Fitting a nanobody to an SCP2 domain

This nanobody covers a mostly helical surface on an SCP2 sterol-binding domain-containing protein from an Anaerolineae bacterium. The surface mixes oily methionines, leucines and aromatic rings with a cluster of charged side chains. Every structure and outcome here is computed, with no affinity measurements behind it.

The target: MSTEKRVRRIFEKLPETFVPENAQGVKATIQFHLTGDGSGDWLVSIADGRVLVEERQIDKADLTLTLSAADYAAITSGESSAMILYALGRIKADGNLSLVMKFREMFDPSRVDQ

The starting nanobody: QVQLQESGGGLVQPGGSLRLSCAASGSTSVDAAMGWYRQTPGNQRELVATILGEEMIDYADSLKGRFTISRENAENTVYLQMNSLKPEDTAIYYCKYTEFIGLFRKKDYWGQGTQVTVSS

Predicted complex (target, then binder):
Amino acid sequence: MSTEKRVRRIFEKLPETFVPENAQGVKATIQFHLTGDGSGDWLVSIADGRVLVEERQIDKADLTLTLSAADYAAITSGESSAMILYALGRIKADGNLSLVMKFREMFDPSRVDQ
Amino acid sequence: QVQLQESGGGLVQPGGSLRLSCAASGSTSVDAAMGWYRQTPGNQRELVATILGEEMIDYADSLKGRFTISRENAENTVYLQMNSLKPEDTAIYYCKYTEFIGLFRKKDYWGQGTQVTVSS
């Protein structure tokens, strides 16, 4: 499966993990800027206890995460550590860093059928 | 397996301060977030603060400015500095350790809780 197809599958599955109870009062945009092979721009929008995931770029999101598409796929599968890649400068985070924590609370993997 | 050791709770007068600590040991991960939740009788646990690394921090909006979370990476220890304490801060405070495995898997560990009581 190509990196592009892996990335698309990840973003298509992401709403299935959404926990509306943890997103009450949250109004935020998170821009993923993926580079390299499989590059693309993915926007995650949260408002009114709802999530929307689009292949789209906006001028200024509340948080912008920049990394290669290959690194994103490896992090998502658990093959790579996000914190190690961040320390190495392979992930750039611009904007409101509290959204990193809110994202992890609003998207709960335990809600996905294992 | 991760074990959590909480300390620092107790009885304090309104306006006082306490510092909670939580040390994680065992099979710890750099991708783990740590944080504090609190619970009063008859209510669900509510977020106080969480931290990933040293700079990715989230607070409950009502507690921002009075409570400060911090972390020492070398010791896997998280601290909660609680200032200007009010009677409504009386609760059991639980340390939470969450290991993230990719985007679609996580494991949660909870401490046993430490009582904080604010009364004159």

Numbering runs sequentially along each chain, without an antibody scheme. The binder's CDR1 loop sits by target Ser81 to Ile84, CDR2 lies across Met83, Tyr86 and Met101, and CDR3 reaches Thr76 and Arg104. All swaps are in the binder, each variant being built on the running best and compared with it.

With Phe100Leu, Leu103Thr and Arg105Pro in CDR3, the target is predicted to be engaged far worse than by the starting design. Binder Phe100 lay against target Arg104, Leu103 touched Leu14, Thr76 and Phe103, and Arg105 grazed Pro109. The variant has no reliable pose. Smaller side chains may cover less surface, and proline may distort the loop.

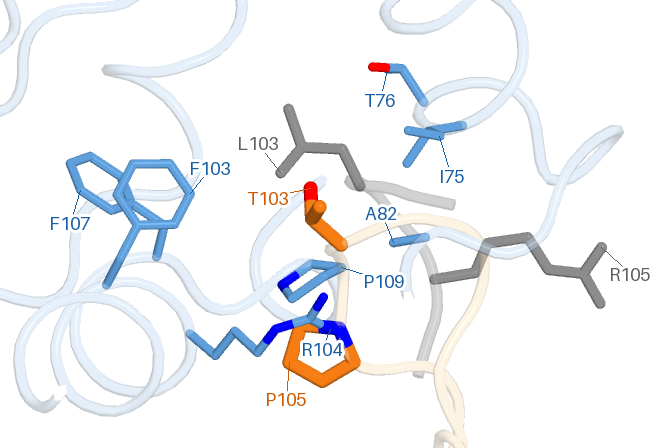
Leu103Thr and Arg105Pro overlaid on the earlier pose near target Thr76, Phe103 and Pro109, with old side chains gray, new ones orange and target residues blue. The close-ups each come from a single predicted structure, whose polar contacts are dashed; the text goes by what most predictions agree on, which may be fewer bonds.

Given Met56Phe and Asp108Asn, the binder is expected to bind much less readily. Its Met56, in CDR2, nestled among target Met83, Tyr86, Val100 and Met101, while its Asp108, in CDR3, had no lasting contact. A ring seems reasonable for such an oily patch, yet no dependable pose emerges, and the contacts do not explain why.

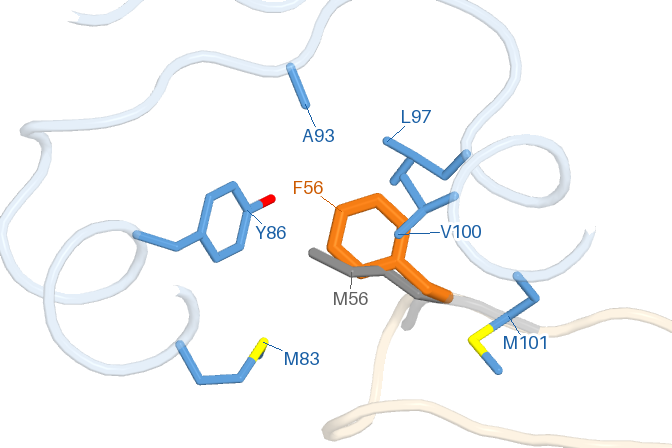
Met56Phe overlaid on the earlier pose, among target Met83, Tyr86, Val100 and Met101.

Applied together in CDR3, Phe100Tyr and Lys106Arg are predicted to be roughly neutral for binding. The tyrosine stays against target Arg104 and adds a hydrogen bond to Glu105. Binder position 106 trades its salt bridge with target Asp108 for one with Glu105, while binder Phe104 loses Thr17. Gains and losses may cancel, and the starting design stays.

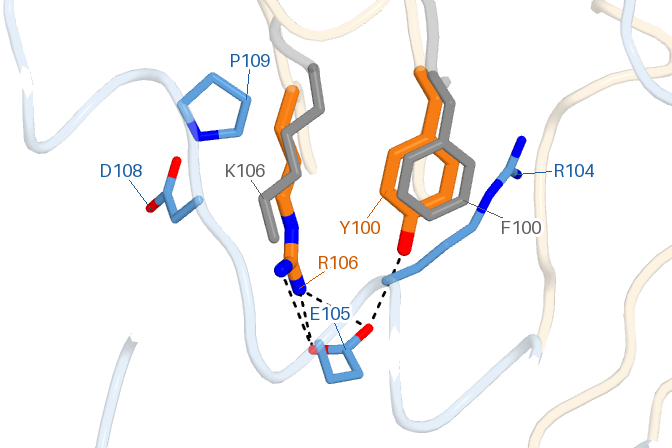
Lys106Arg and Phe100Tyr beside target Arg104, Glu105 and Asp108.

In this binder, Asp58Val, Leu103Asp and Arg105Tyr sharply reduce predicted binding. No convincing pose remains. Valine cannot keep the salt bridge from CDR2's Asp58 to target Lys102, and aspartate brings charge to the oily site Leu103 occupied. Either could hurt, and the tyrosine's part is unknown.

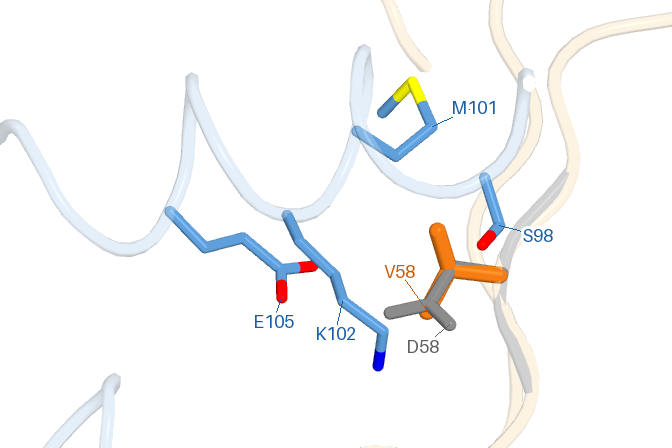
Asp58Val overlaid on the earlier pose, near target Met101, Lys102 and Glu105.

Met56Phe, Phe100Tyr and Asp108Asn render the modelled binder stickier toward the target. Binder Phe56 keeps the methionine's four partners and also reaches target Ala93 and Leu97. Tyr100 touches target Met101 and Arg104 and hydrogen-bonds to Glu105, while Asn108 has no steady partner. Elsewhere, binder Gly102 gains a backbone hydrogen bond to target Arg104, and Leu103 loses its own to Thr76.

Only Tyr100 separates this from the earlier Met56Phe and Asp108Asn pair, so its hydroxyl appears to matter in this setting. It brought no gain alongside Arg106, which suggests that the swaps depend on one another. All three carry forward in the new running best.

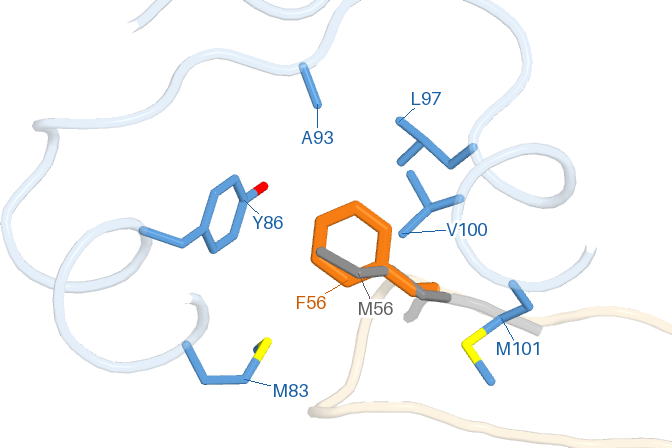
Met56Phe among target Met83, Tyr86, Ala93, Leu97, Val100 and Met101.

With Leu52Phe, Glu55Val and Gly102Phe, predicted engagement falls far below that of the running best. In CDR2, Leu52 rested on target Met83 and Met101, and Glu55 hydrogen-bonded to Tyr86, which a valine side chain cannot do. The rings may also crowd the interface or strain CDR3 at its glycine, but no trustworthy pose is available to check.

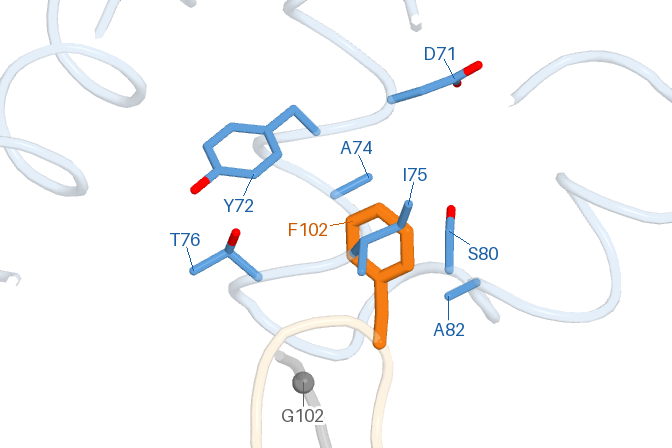
Gly102Phe overlaid on the earlier pose, near target Tyr72, Ile75 and Thr76.

Carrying Glu54Asp and Lys106Arg, the binder is expected to bind about as before. Neither acid at CDR2 position 54 holds on to the target. The arginine keeps the lysine's hydrogen bonds to the backbone of target Arg104 and Phe107 and adds a salt bridge to Glu105. An exposed charge pair may be worth little in water, and neither swap is kept.

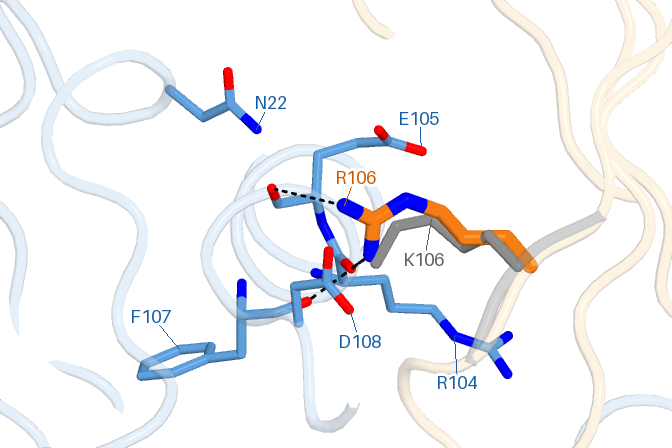
Lys106Arg beside target Arg104, Glu105 and Phe107.

Thr98Tyr, Leu103Trp and Lys106Phe, all in CDR3, are predicted to be highly detrimental to binding. Binder Thr98 only brushed target Glu105, Leu103 sat against Tyr72 and Thr76, and Lys106 donated hydrogen bonds to the target's backbone. The variant finds no settled pose. Three large rings may not fit, and phenylalanine's side chain cannot supply those bonds.

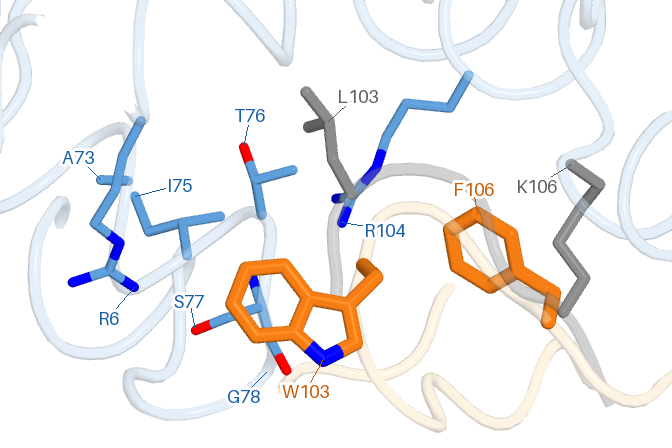
Leu103Trp and Lys106Phe overlaid on the earlier pose, with target Ile75, Thr76 and Arg104.

In this binder, Ala33Ser and Lys106Arg boost predicted binding. The serine, in CDR1, touches target Met101 as the alanine did. Arg106 keeps the backbone hydrogen bonds and now contacts target Ser110 and forms a salt bridge with Asp108, though it comes near the like charge of Arg104. Binder Leu103 regains target Leu14, Phe103 and its backbone bond to Thr76, while Tyr100 loses its bond to Glu105.

Arg106 appeared in two neutral variants, so it cannot simply take the credit, and Ser33 is never tested alone. The pair may seat CDR3 better, and both join the running best.

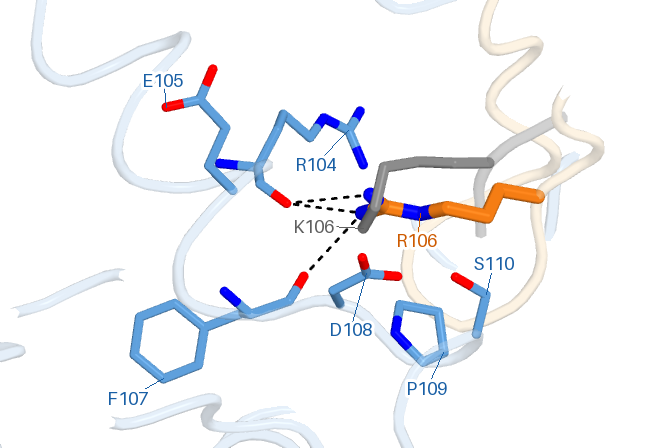
Lys106Arg among target Arg104, Phe107, Asp108 and Ser110.

Leu52Val, Leu103Phe and Arg106Lys leave the modelled binder far less sticky. The pose shifts: Val52 and Lys106 have no steady contacts, and the new ring at 103 merely grazes target Ala82. Binder Ser33 also leaves Met101, and binder Phe104 leaves Lys13 and Thr17. Swaps that look conservative can together unseat several loops.

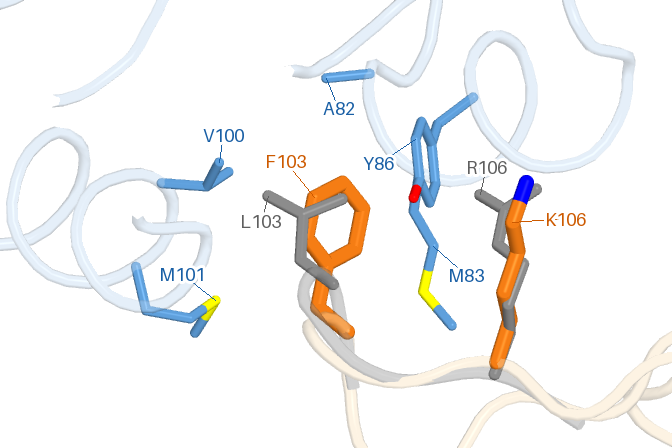
Leu103Phe and Arg106Lys, with the old binder overlaid on the new pose, and target Ala82, Met83 and Tyr86.

With Thr50Ala and Phe56Ala in CDR2, the target is expected to be engaged much worse. Alanine removes both the hydroxyl that bonded to target Glu105 and the ring that covered Met83, Tyr86, Leu97 and Val100. No reliable pose is found, plausibly because a polar and an oily anchor go at once.

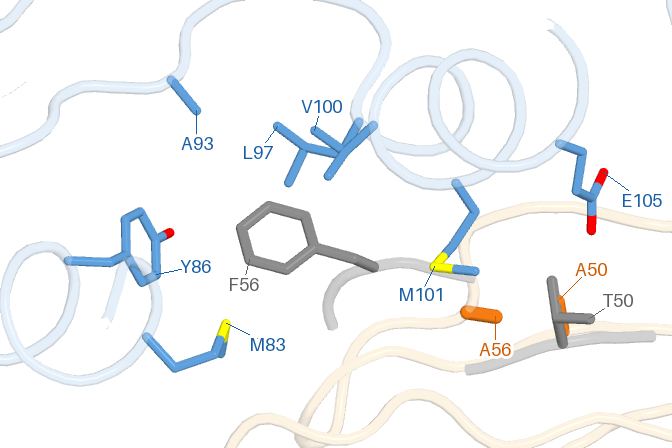
Phe56Ala and Thr50Ala overlaid on the earlier pose, by target Met83, Tyr86, Val100 and Glu105.

Given Glu55Arg and Tyr100Phe, the binder is predicted to bind far less readily. Arg55 still hydrogen-bonds to target Tyr86 but no longer nestles against it, and Phe100 still lies on Arg104. Binder Leu103 loses target Leu14 and Phe103, while binder Phe104 trades Ile10 for Pro109. The small changes at the swapped sites hardly explain so large a drop, though the loosened CDR3 tip may contribute.

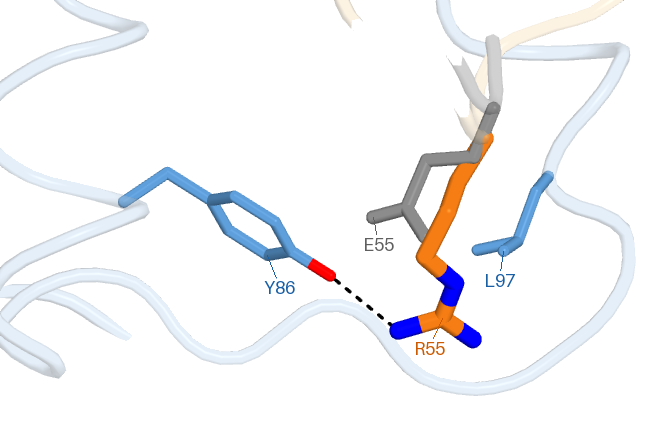
Glu55Arg beside target Tyr86 and Leu97.

Applied to this binder, Ile51Glu, Gly102Glu and Leu103Phe are predicted to be very harmful to binding. Ile51, in CDR2, scarcely met target Met101, so a charge there may instead disturb the nanobody's own fold. The other swaps add bulk where CDR3's backbone bonded to target Arg104 and Thr76. Without a dependable pose, these causes cannot be separated.

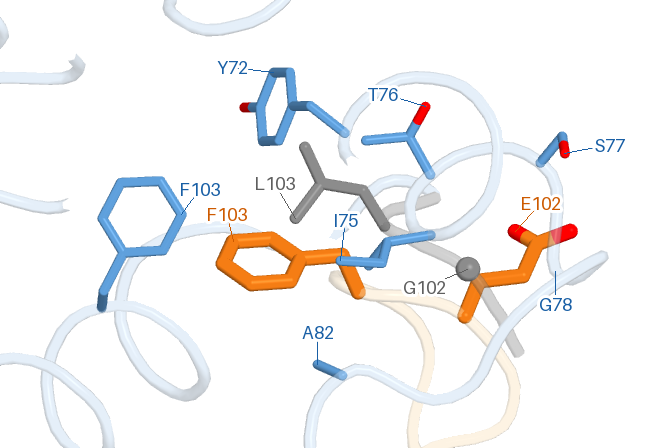
Leu103Phe and Gly102Glu near target Ile75, Thr76 and Phe103.

Phe56Tyr, Tyr59Asp and Tyr100Phe greatly reduce computed binding. They add a hydroxyl at the oily patch around target Met83 and Val100, remove one beside Arg104, and put a charge at a CDR2 position that had no steady contact. No credible pose results. The patch may disfavor polar groups, but Tyr100Phe was also part of an earlier large drop.

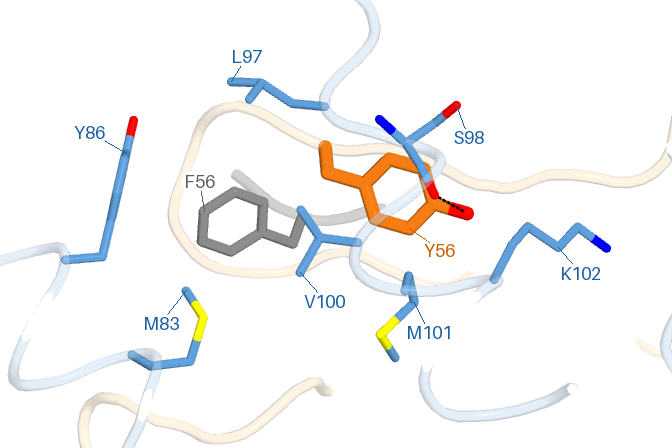
Phe56Tyr among target Met83, Tyr86, Leu97 and Val100.

Gly53Arg and Gly102Ile make the modelled binder much less sticky. Gly53, in CDR2, skimmed target Met83, and Gly102 bonded through its backbone to Arg104. The variant has no well-defined pose. Glycine permits tight turns and close approaches, which large side chains may prevent.

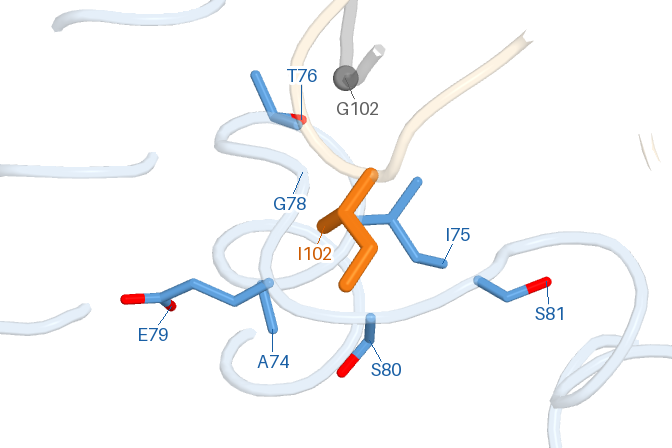
Gly102Ile overlaid on the earlier pose, near target Ile75, Thr76 and Gly78.

With Thr50Leu and Arg105Gly, predicted engagement is far worse than for the running best. Leucine cannot reproduce the threonine's hydrogen bond to target Glu105. Binder Arg105 hardly reached Pro109, but glycine there may leave CDR3 too floppy. No firm pose emerges to test either idea.

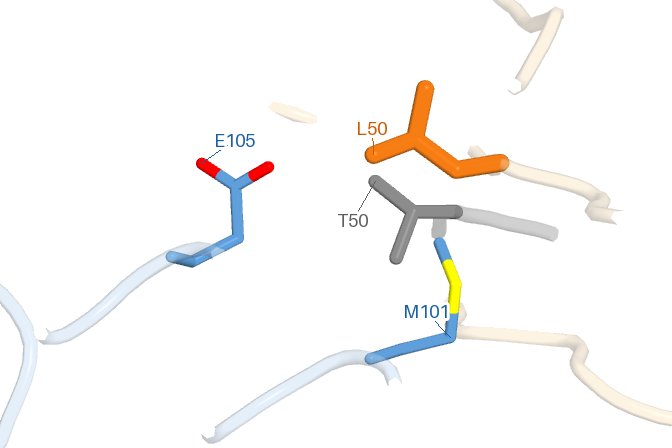
Thr50Leu beside target Met101 and Glu105.

The overall best carries Ala33Ser, Met56Phe, Phe100Tyr, Lys106Arg and Asp108Asn. It is predicted to bind far better than the start, with a confidently modelled interface in which binder Asn108 also hydrogen-bonds to target Ser110.

Its sequence: QVQLQESGGGLVQPGGSLRLSCAASGSTSVDASMGWYRQTPGNQRELVATILGEEFIDYADSLKGRFTISRENAENTVYLQMNSLKPEDTAIYYCKYTEYIGLFRRKNYWGQGTQVTVSS

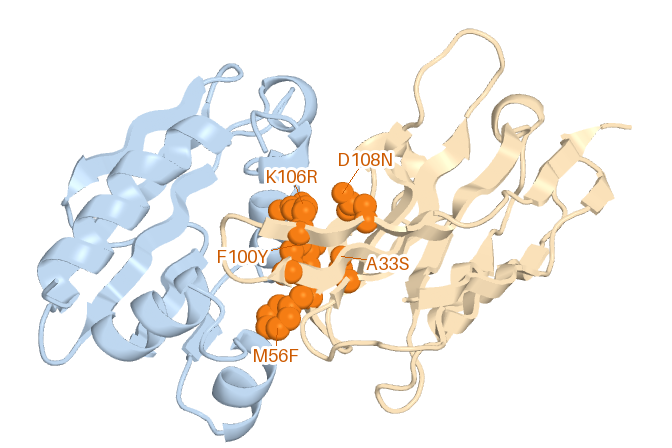
The whole final complex, with the target pale blue, the binder pale orange and side chains that differ from the start as orange spheres.

The predictions favor a binder that covers two oily sites. At the first, binder Phe56 and Leu52 lie across target Met83, Tyr86, Leu97, Val100 and Met101, with the ring at 56 favored only in the company of Tyr100, which rests on target Arg104. At the second, binder Leu103 and Phe104 meet target Leu14, Thr76 and their neighbors.

Around these sites, the favored side chains are polar: binder Asp31 for target Ser81, Thr50 for Glu105, Glu55 for Tyr86, Asp58 for Lys102, and Arg106, accompanied by Ser33, for Asp108 and the nearby backbone.

The predictions argue against replacing binder Leu103 with a polar or aromatic residue, adding bulk at Gly102, or removing the hydroxyl from Thr50 or Tyr100. Each such change came with other swaps, so these cautions are inferences from combinations.